A binder for this site on threonylcarbamoyl-AMP synthase from Gammaproteobacteria faces a mixed surface. An exposed tryptophan, several arginines, acidic side chains and stretches of loop backbone lie side by side, and any polar group that the binder covers gives up its contact with water.

Target sequence: MLQAWHLERVARVIVAGGIIAYPTEAVFGLGCDPFNYRAVSRLLMLKRRSAKKGLIVIAATLPAIERLVCFPNAARRAEINRTWPGPVTWVMPARSSVPPWLTGDRRYLAVRVTGHPIAAALCQRVGVLVSTSANPAGCGPARDPARVRAYFNGAIDYFVSGRIGDEACVSEIRDGVSGRVLRPRHGRSTTDGCSGGA

The starting design is a 90-residue minibinder that meets the site with two helices: GIQEVLEFIEKGRLSLADFNQQLAARLADKEEIKKQIKKNKEAGDKKEYDSYKKALKKLKKEIKEMIENFQNFTKKFLKKLKKLIKKALQ

A model of the two together, with the target as the first chain:
């Protein structure tokens, strides 16, 4: 767990529009302030990722997510809340305040209340974070910090070291309106490779 | 009181442990990056060589800044500890 001396510094980097790298449940991830267009645009360029695909936004609490998305009804909200904090991402209608660079072509936003202690502590300080795997499009997942540093040629503004967790490679993604699984969680026991977002 | 002093000392101990872990990880990264620089130079892979060279330069600066930041934290920590001890001894 990050301590006060470290956490405050990482939060300041994020607020200034910096890009951080940090360990996640399965691979290293990249994060930035989702409402800072220049930070998100630079992150997308580093990843060689189309803005049309949208991005996952993580938070530490359900109320922080509720400011970004609409829950279709109370029953679905309760179902979603039972998966959180945890490795399930839900795609839901975005509120009008959510900028288009986060939603892509559709007005839906992929969101998650993170269970990762580093990410959660940062979200408590800064509100919400973009979360995505730390590799450019077409490249394999980064399993060690040297590979992340090489992939991005020193463009990471702060690197948070730590252990990757034992969870599945990436979060499961579900449609918040229908409940349908859009991307199943890959089992750790059969593959190390992770595709797509954090 | 004395309990407040002990809790503050524990926060300092945890901060030092976190700093040591983060520094050790970065020193290991530096050594791995140096290995990759040598490997890719010998293999003639200029793109990988340049990528790791740039990563090494930034990592060295990162390590220096991290040490400086922790030194400043330690100075502030010790000042506050002295005040807490004086208060507890009144």

Structures and outcomes alike are computed, so a prediction, not an assay, decides how each variant ranks. Every mutation is in the binder, and each variant is built on and compared with the working design, the best one so far.

With S15N, the binder is predicted to grip the target better. The serine, on helix 1, only grazes target Q3 and W5. Asparagine packs against both and hydrogen bonds to the backbone of target A4 and W5, which likely explains the gain. S15N enters the working design.

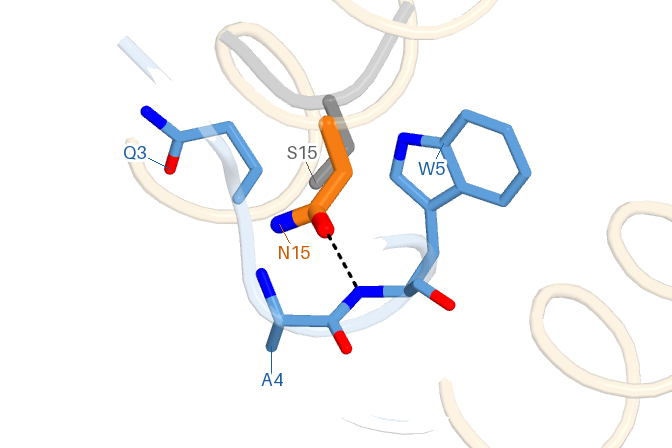
S15N beside target Q3, A4 and W5, with the old side chain gray, the new one orange and target residues blue. Dashes in these pictures mark polar contacts in a single prediction; some don't hold up in repeat predictions, and the text doesn't count them.

Relative to the working design, Q22T/N69D gives a better predicted binder. On helix 1, T22 stays against target W5 and H6 but gives up glutamine's hydrogen bond to the target S161 backbone. On helix 2, D69 turns simple contact with target R9 into salt bridges with R9 and R12. Charge pairing is a plausible cause, though the two effects are not separated. Both mutations are kept.

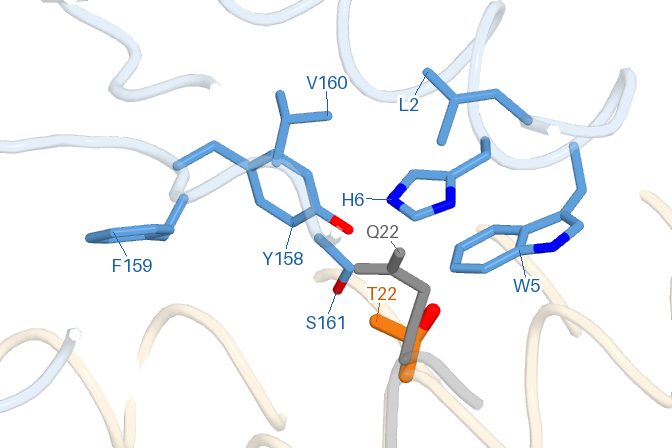
Q22T among target residues including W5, H6 and S161.

Our model suggests that A55Y greatly hinders recognition of the target. The helix 2 alanine rests against target R149. Tyrosine hydrogen bonds to that arginine and reaches target N153 and G154, but binder E32 loses contact with target A146. The ring may be too large to let the helices settle as before.

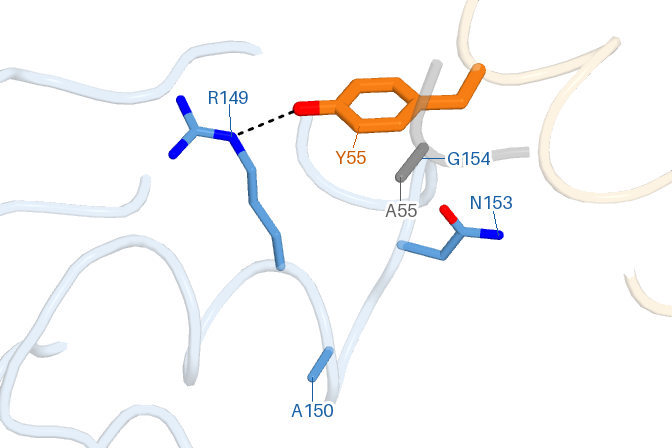
A55Y with target R149, A150, N153 and G154.

When introduced into this binder, N15W/D18W impairs predicted binding. Both tryptophans touch target W5, and W18 keeps a hydrogen bond to target H6. However, the bonds to the backbone of target Q3, A4 and W5 disappear, and binder F19 and T22 come off target W5. Added bulk appears to be a poor substitute for this polar network.

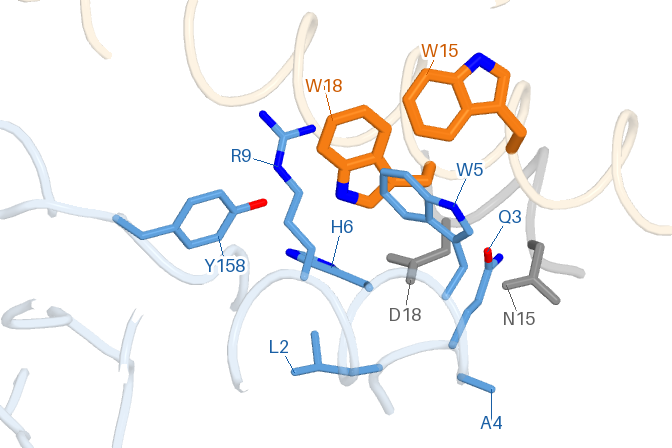
N15W/D18W near target Q3, A4, W5, H6 and R9.

R26N/K76R probably improves binding, according to the model. Binder R26, on helix 1, hydrogen bonds to target F159 and S161 but holds a positive charge near target R149. Neutral N26 hydrogen bonds to that arginine instead. On helix 2, K76 has no lasting partner, whereas R76 forms a salt bridge with target E8. Relief of repulsion, the new pair or both could be responsible, and both mutations are carried forward.

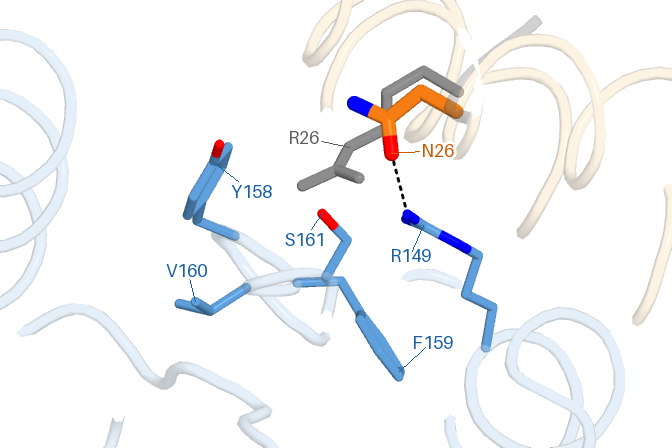
R26N with target R149 and Y158 through S161.

With E62W/E65D, the binder is expected to grip the target far worse. Two helix 2 salt bridges go: W62 retains contact with target Y158 but cannot pair with target R149, and the shorter D65 hardly reaches target R9. Both charge and reach may matter here.

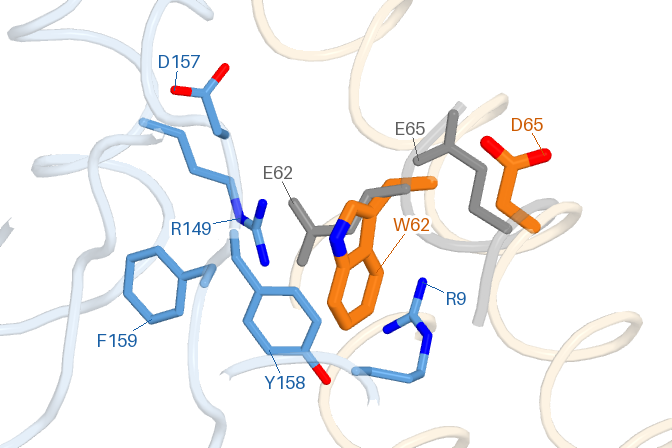
E62W/E65D with target R9, R149, D157, Y158 and F159.

Relative to the working design, E48Q/K58Y gives a roughly equivalent binder in the prediction. On helix 2, Q48 loses the salt bridge to target R147, and Y58 loses the one to target D157 while staying against G154. The bond from binder N26 to target R149 also goes. These links seem dispensable, unless the new residues compensate. Neither mutation is kept.

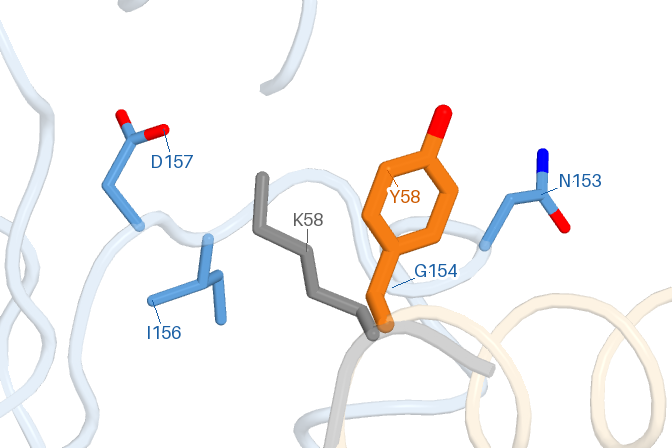
K58Y beside target N153, G154, I156 and D157.

The model suggests that D29L/L59R strongly hinders recognition. D29, on helix 1, lies against target P145 and pairs with R149, which its replacement only brushes. On helix 2, L59 packs against the same arginine, while R59 finds no stable contact. Removing an acid and adding a base near target R149 is probably unfavorable electrostatically.

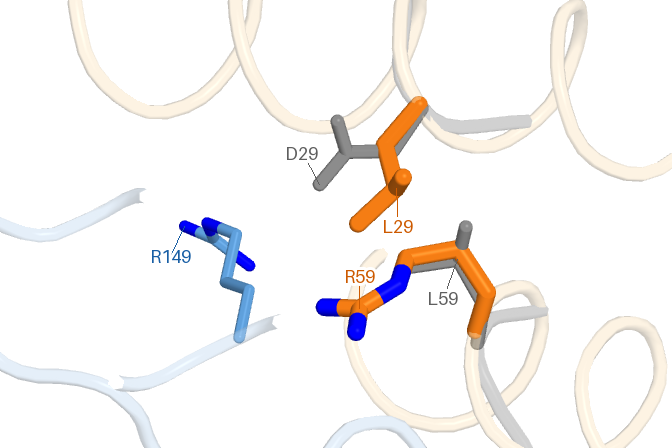
D29L/L59R near target R149, with the old binder laid onto the new pose.

Introduced into this binder, F73M impairs computed binding. The helix 2 phenylalanine spans target A4, W5 and E8, whereas methionine touches only W5. Binder N15 also loses its bond to target A4, and binder E65 its bridge to target R9. The broad, rigid ring may help seat this whole end of the interface.

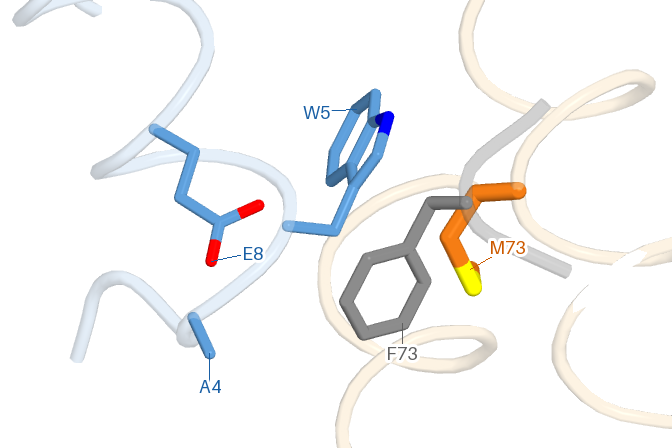
F73M with target A4, W5 and E8.

Y52W/F70D is predicted to impair binding severely. In the working design's helix 2, Y52 hydrogen bonds to target R147 and touches A150, while F70 lies against target W5. The variant cannot be placed reliably on the target, so its contacts offer no explanation. On general grounds, burying a carboxylate against a tryptophan ring would be costly.

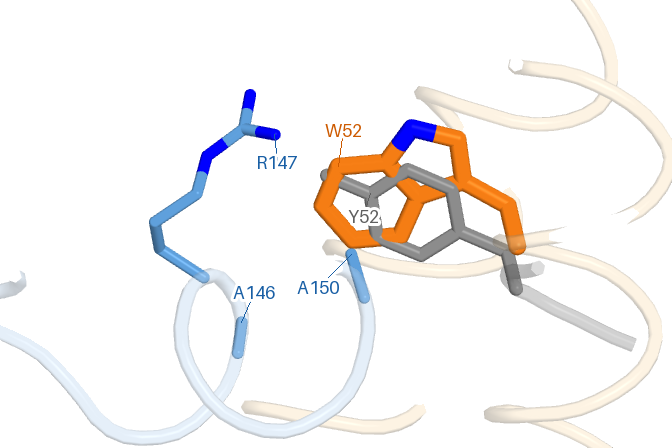
Y52W with target A146, R147 and A150.

With D18L/D69Q, the modelled grip is far worse. L18 still touches target Q3 but cannot make aspartate's hydrogen bonds to target Q3, W5 and H6. Q69 rests against target W5 and no longer pairs with R9 and R12. Either loss could account for the drop.

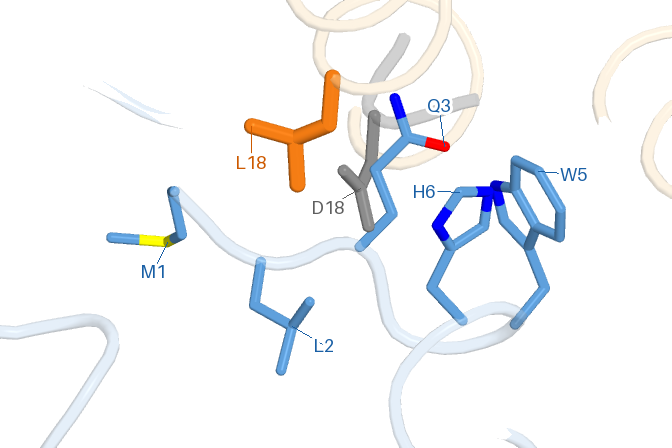
D18L with target M1, L2, Q3, W5 and H6.

Compared with the working design, D18T/A55M makes a much poorer predicted binder. It replaces the aspartate that bonds to target Q3, W5 and H6, and enlarges the alanine beside target R149. No trustworthy arrangement of the complex emerges, so the cause is uncertain, although crowding at binder position 55 would agree with A55Y.

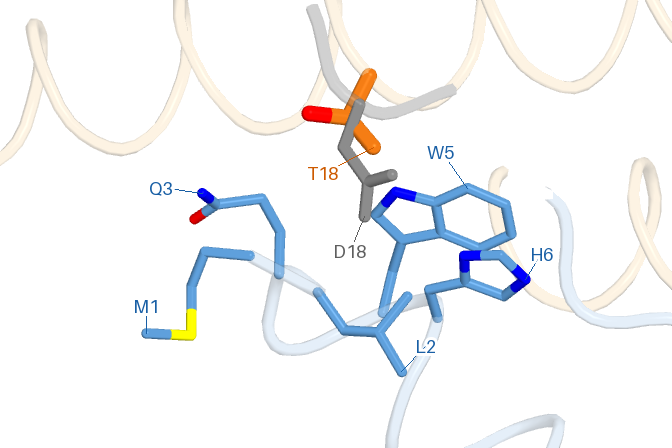
D18T with target M1, L2, Q3, W5 and H6.

Our model suggests that N15Y/I33V sharply hinders recognition. V33, on helix 1, keeps isoleucine's contact with target A146. Y15 lies against target A4 and W5 without bonding to their backbone, and binder D18 loses its bond to target W5. The contacts point toward position 15, though this variant does not isolate it.

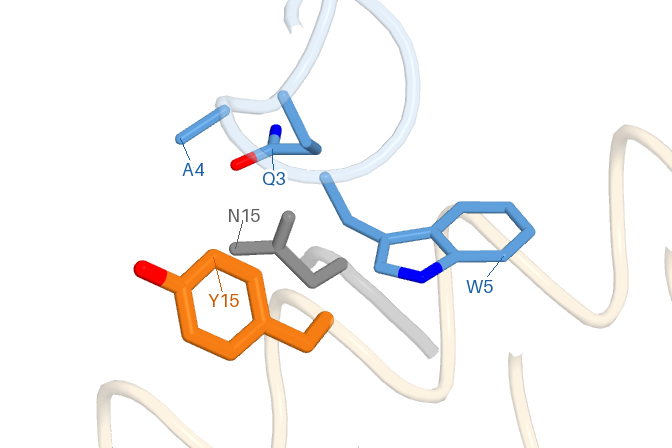
N15Y beside target Q3, A4 and W5.

When introduced together, D29Y/E62N greatly impairs predicted binding. Both salt bridges to target R149 vanish. Y29 merely leans on that arginine, and N62 hydrogen bonds to target R9 and the D157 backbone instead. These neutral contacts apparently cannot replace the paired acids.

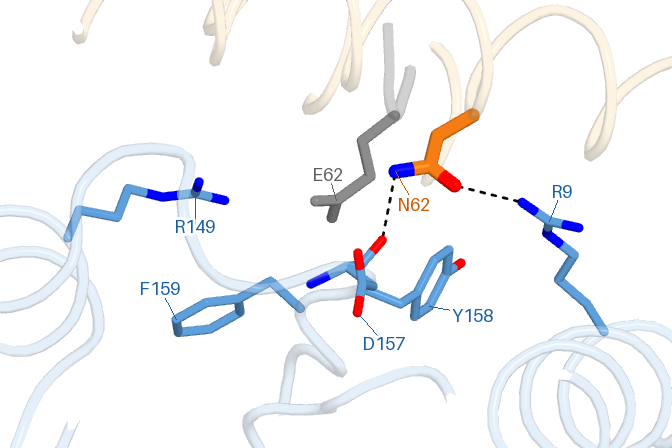
E62N with target R9, R149, D157, Y158 and F159.

S51E/D69F probably impairs binding, as modelled. On helix 2, E51 exchanges serine's hydrogen bond to target N153 for a salt bridge with target R147. F69 spreads over target W5, E8, R9 and R12 but forfeits the bridges to both arginines. As with D18L/D69Q, the result fits a preference for an acid at binder position 69.

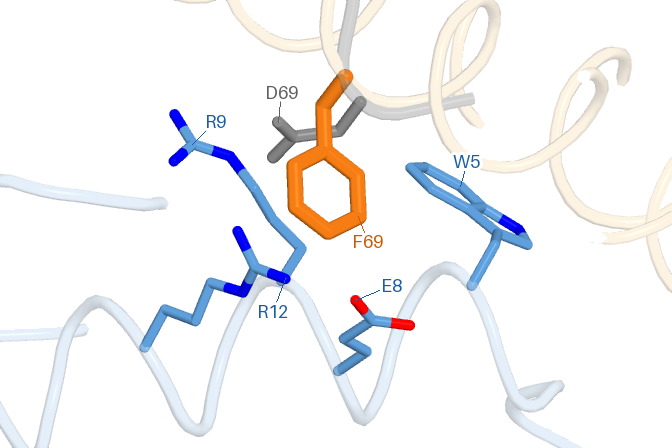
D69F with target W5, E8, R9 and R12.

With E32Y/S51F, the binder is predicted to hold the target far less well. Y32, on helix 1, stays against target A146 and removes a like charge near target D144. F51 touches target A150 and N153 but lacks serine's hydrogen bond, and binder N26 loses its bond to target R149. These modest changes do not readily explain so large a drop.

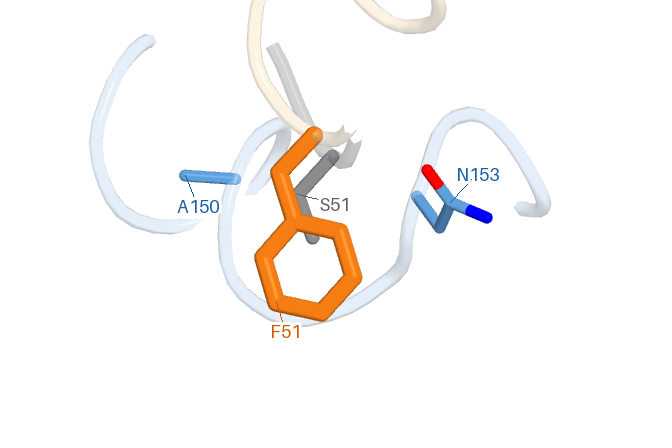
S51F beside target A150 and N153.

Relative to the working design, D29L alone makes a poorer predicted binder. Leucine packs against target P145, A146 and R149, but the salt bridge is gone, which suggests that charge is worth more here than nonpolar contact. The penalty is smaller than for D29L/L59R, implying that L59R adds harm in that pair.

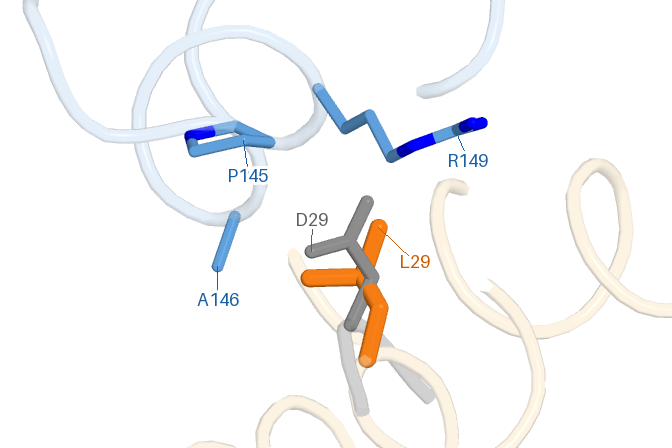
D29L with target P145, A146 and R149.

The model suggests that S51A leaves recognition about the same. Alanine keeps the contact with target A150 and drops the hydrogen bond to target N153, so that bond seems to contribute little. Its loss is therefore unlikely to explain the other variants at binder position 51. The serine stays.

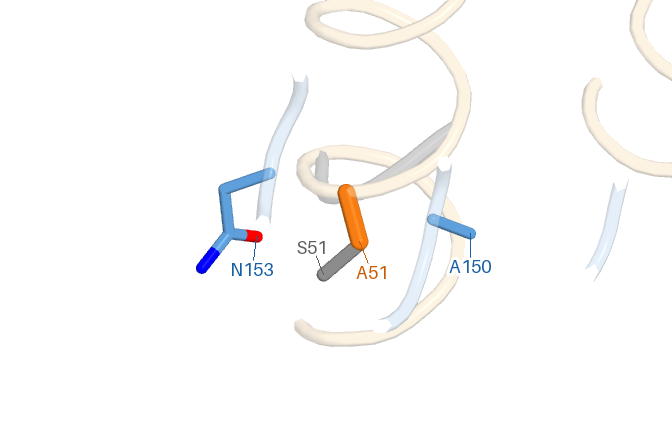
S51A beside target A150 and N153.

The best design overall carries S15N/Q22T/R26N/N69D/K76R and is predicted to bind far better than the start, with a confidently modelled interface: GIQEVLEFIEKGRLNLADFNQTLAANLADKEEIKKQIKKNKEAGDKKEYDSYKKALKKLKKEIKEMIEDFQNFTKRFLKKLKKLIKKALQ

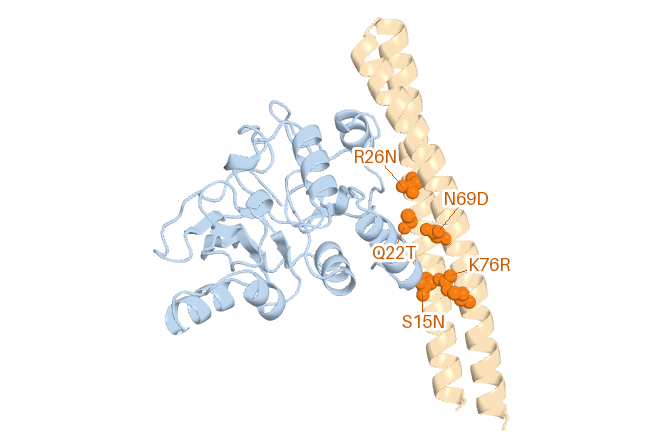
The final complex, with the target pale blue, the binder pale orange and side chains that differ from the start as orange spheres.

The predictions favor a binder that satisfies two patches. Around target W5, they favor compact hydrogen-bonding side chains at binder N15 and D18, which reach the target backbone, and aromatic packing from binder F73 and probably F70. Along the same target helix, complementary charges appear useful: binder E65 and D69 for target R9, D69 also for target R12, and binder R76 for target E8. Binder T22 fits beside target W5 and H6.

Around target R149, they favor acids at binder positions 29 and 62, a neutral polar residue at 26, a small one at 55 and leucine at 59. Single mutations support the choices at binder positions 15, 29, 55 and 73, while the rest are inferred from pairs. Binder positions 48 and 58 look more tolerant, and 51 accepts alanine. The changes to avoid are positive charge near target R149, bulk at binder position 55, aromatics at 32 and 51 together, and hydrophobic replacements for the residues that bond to the backbone around target W5 or pair with target R9 and R149.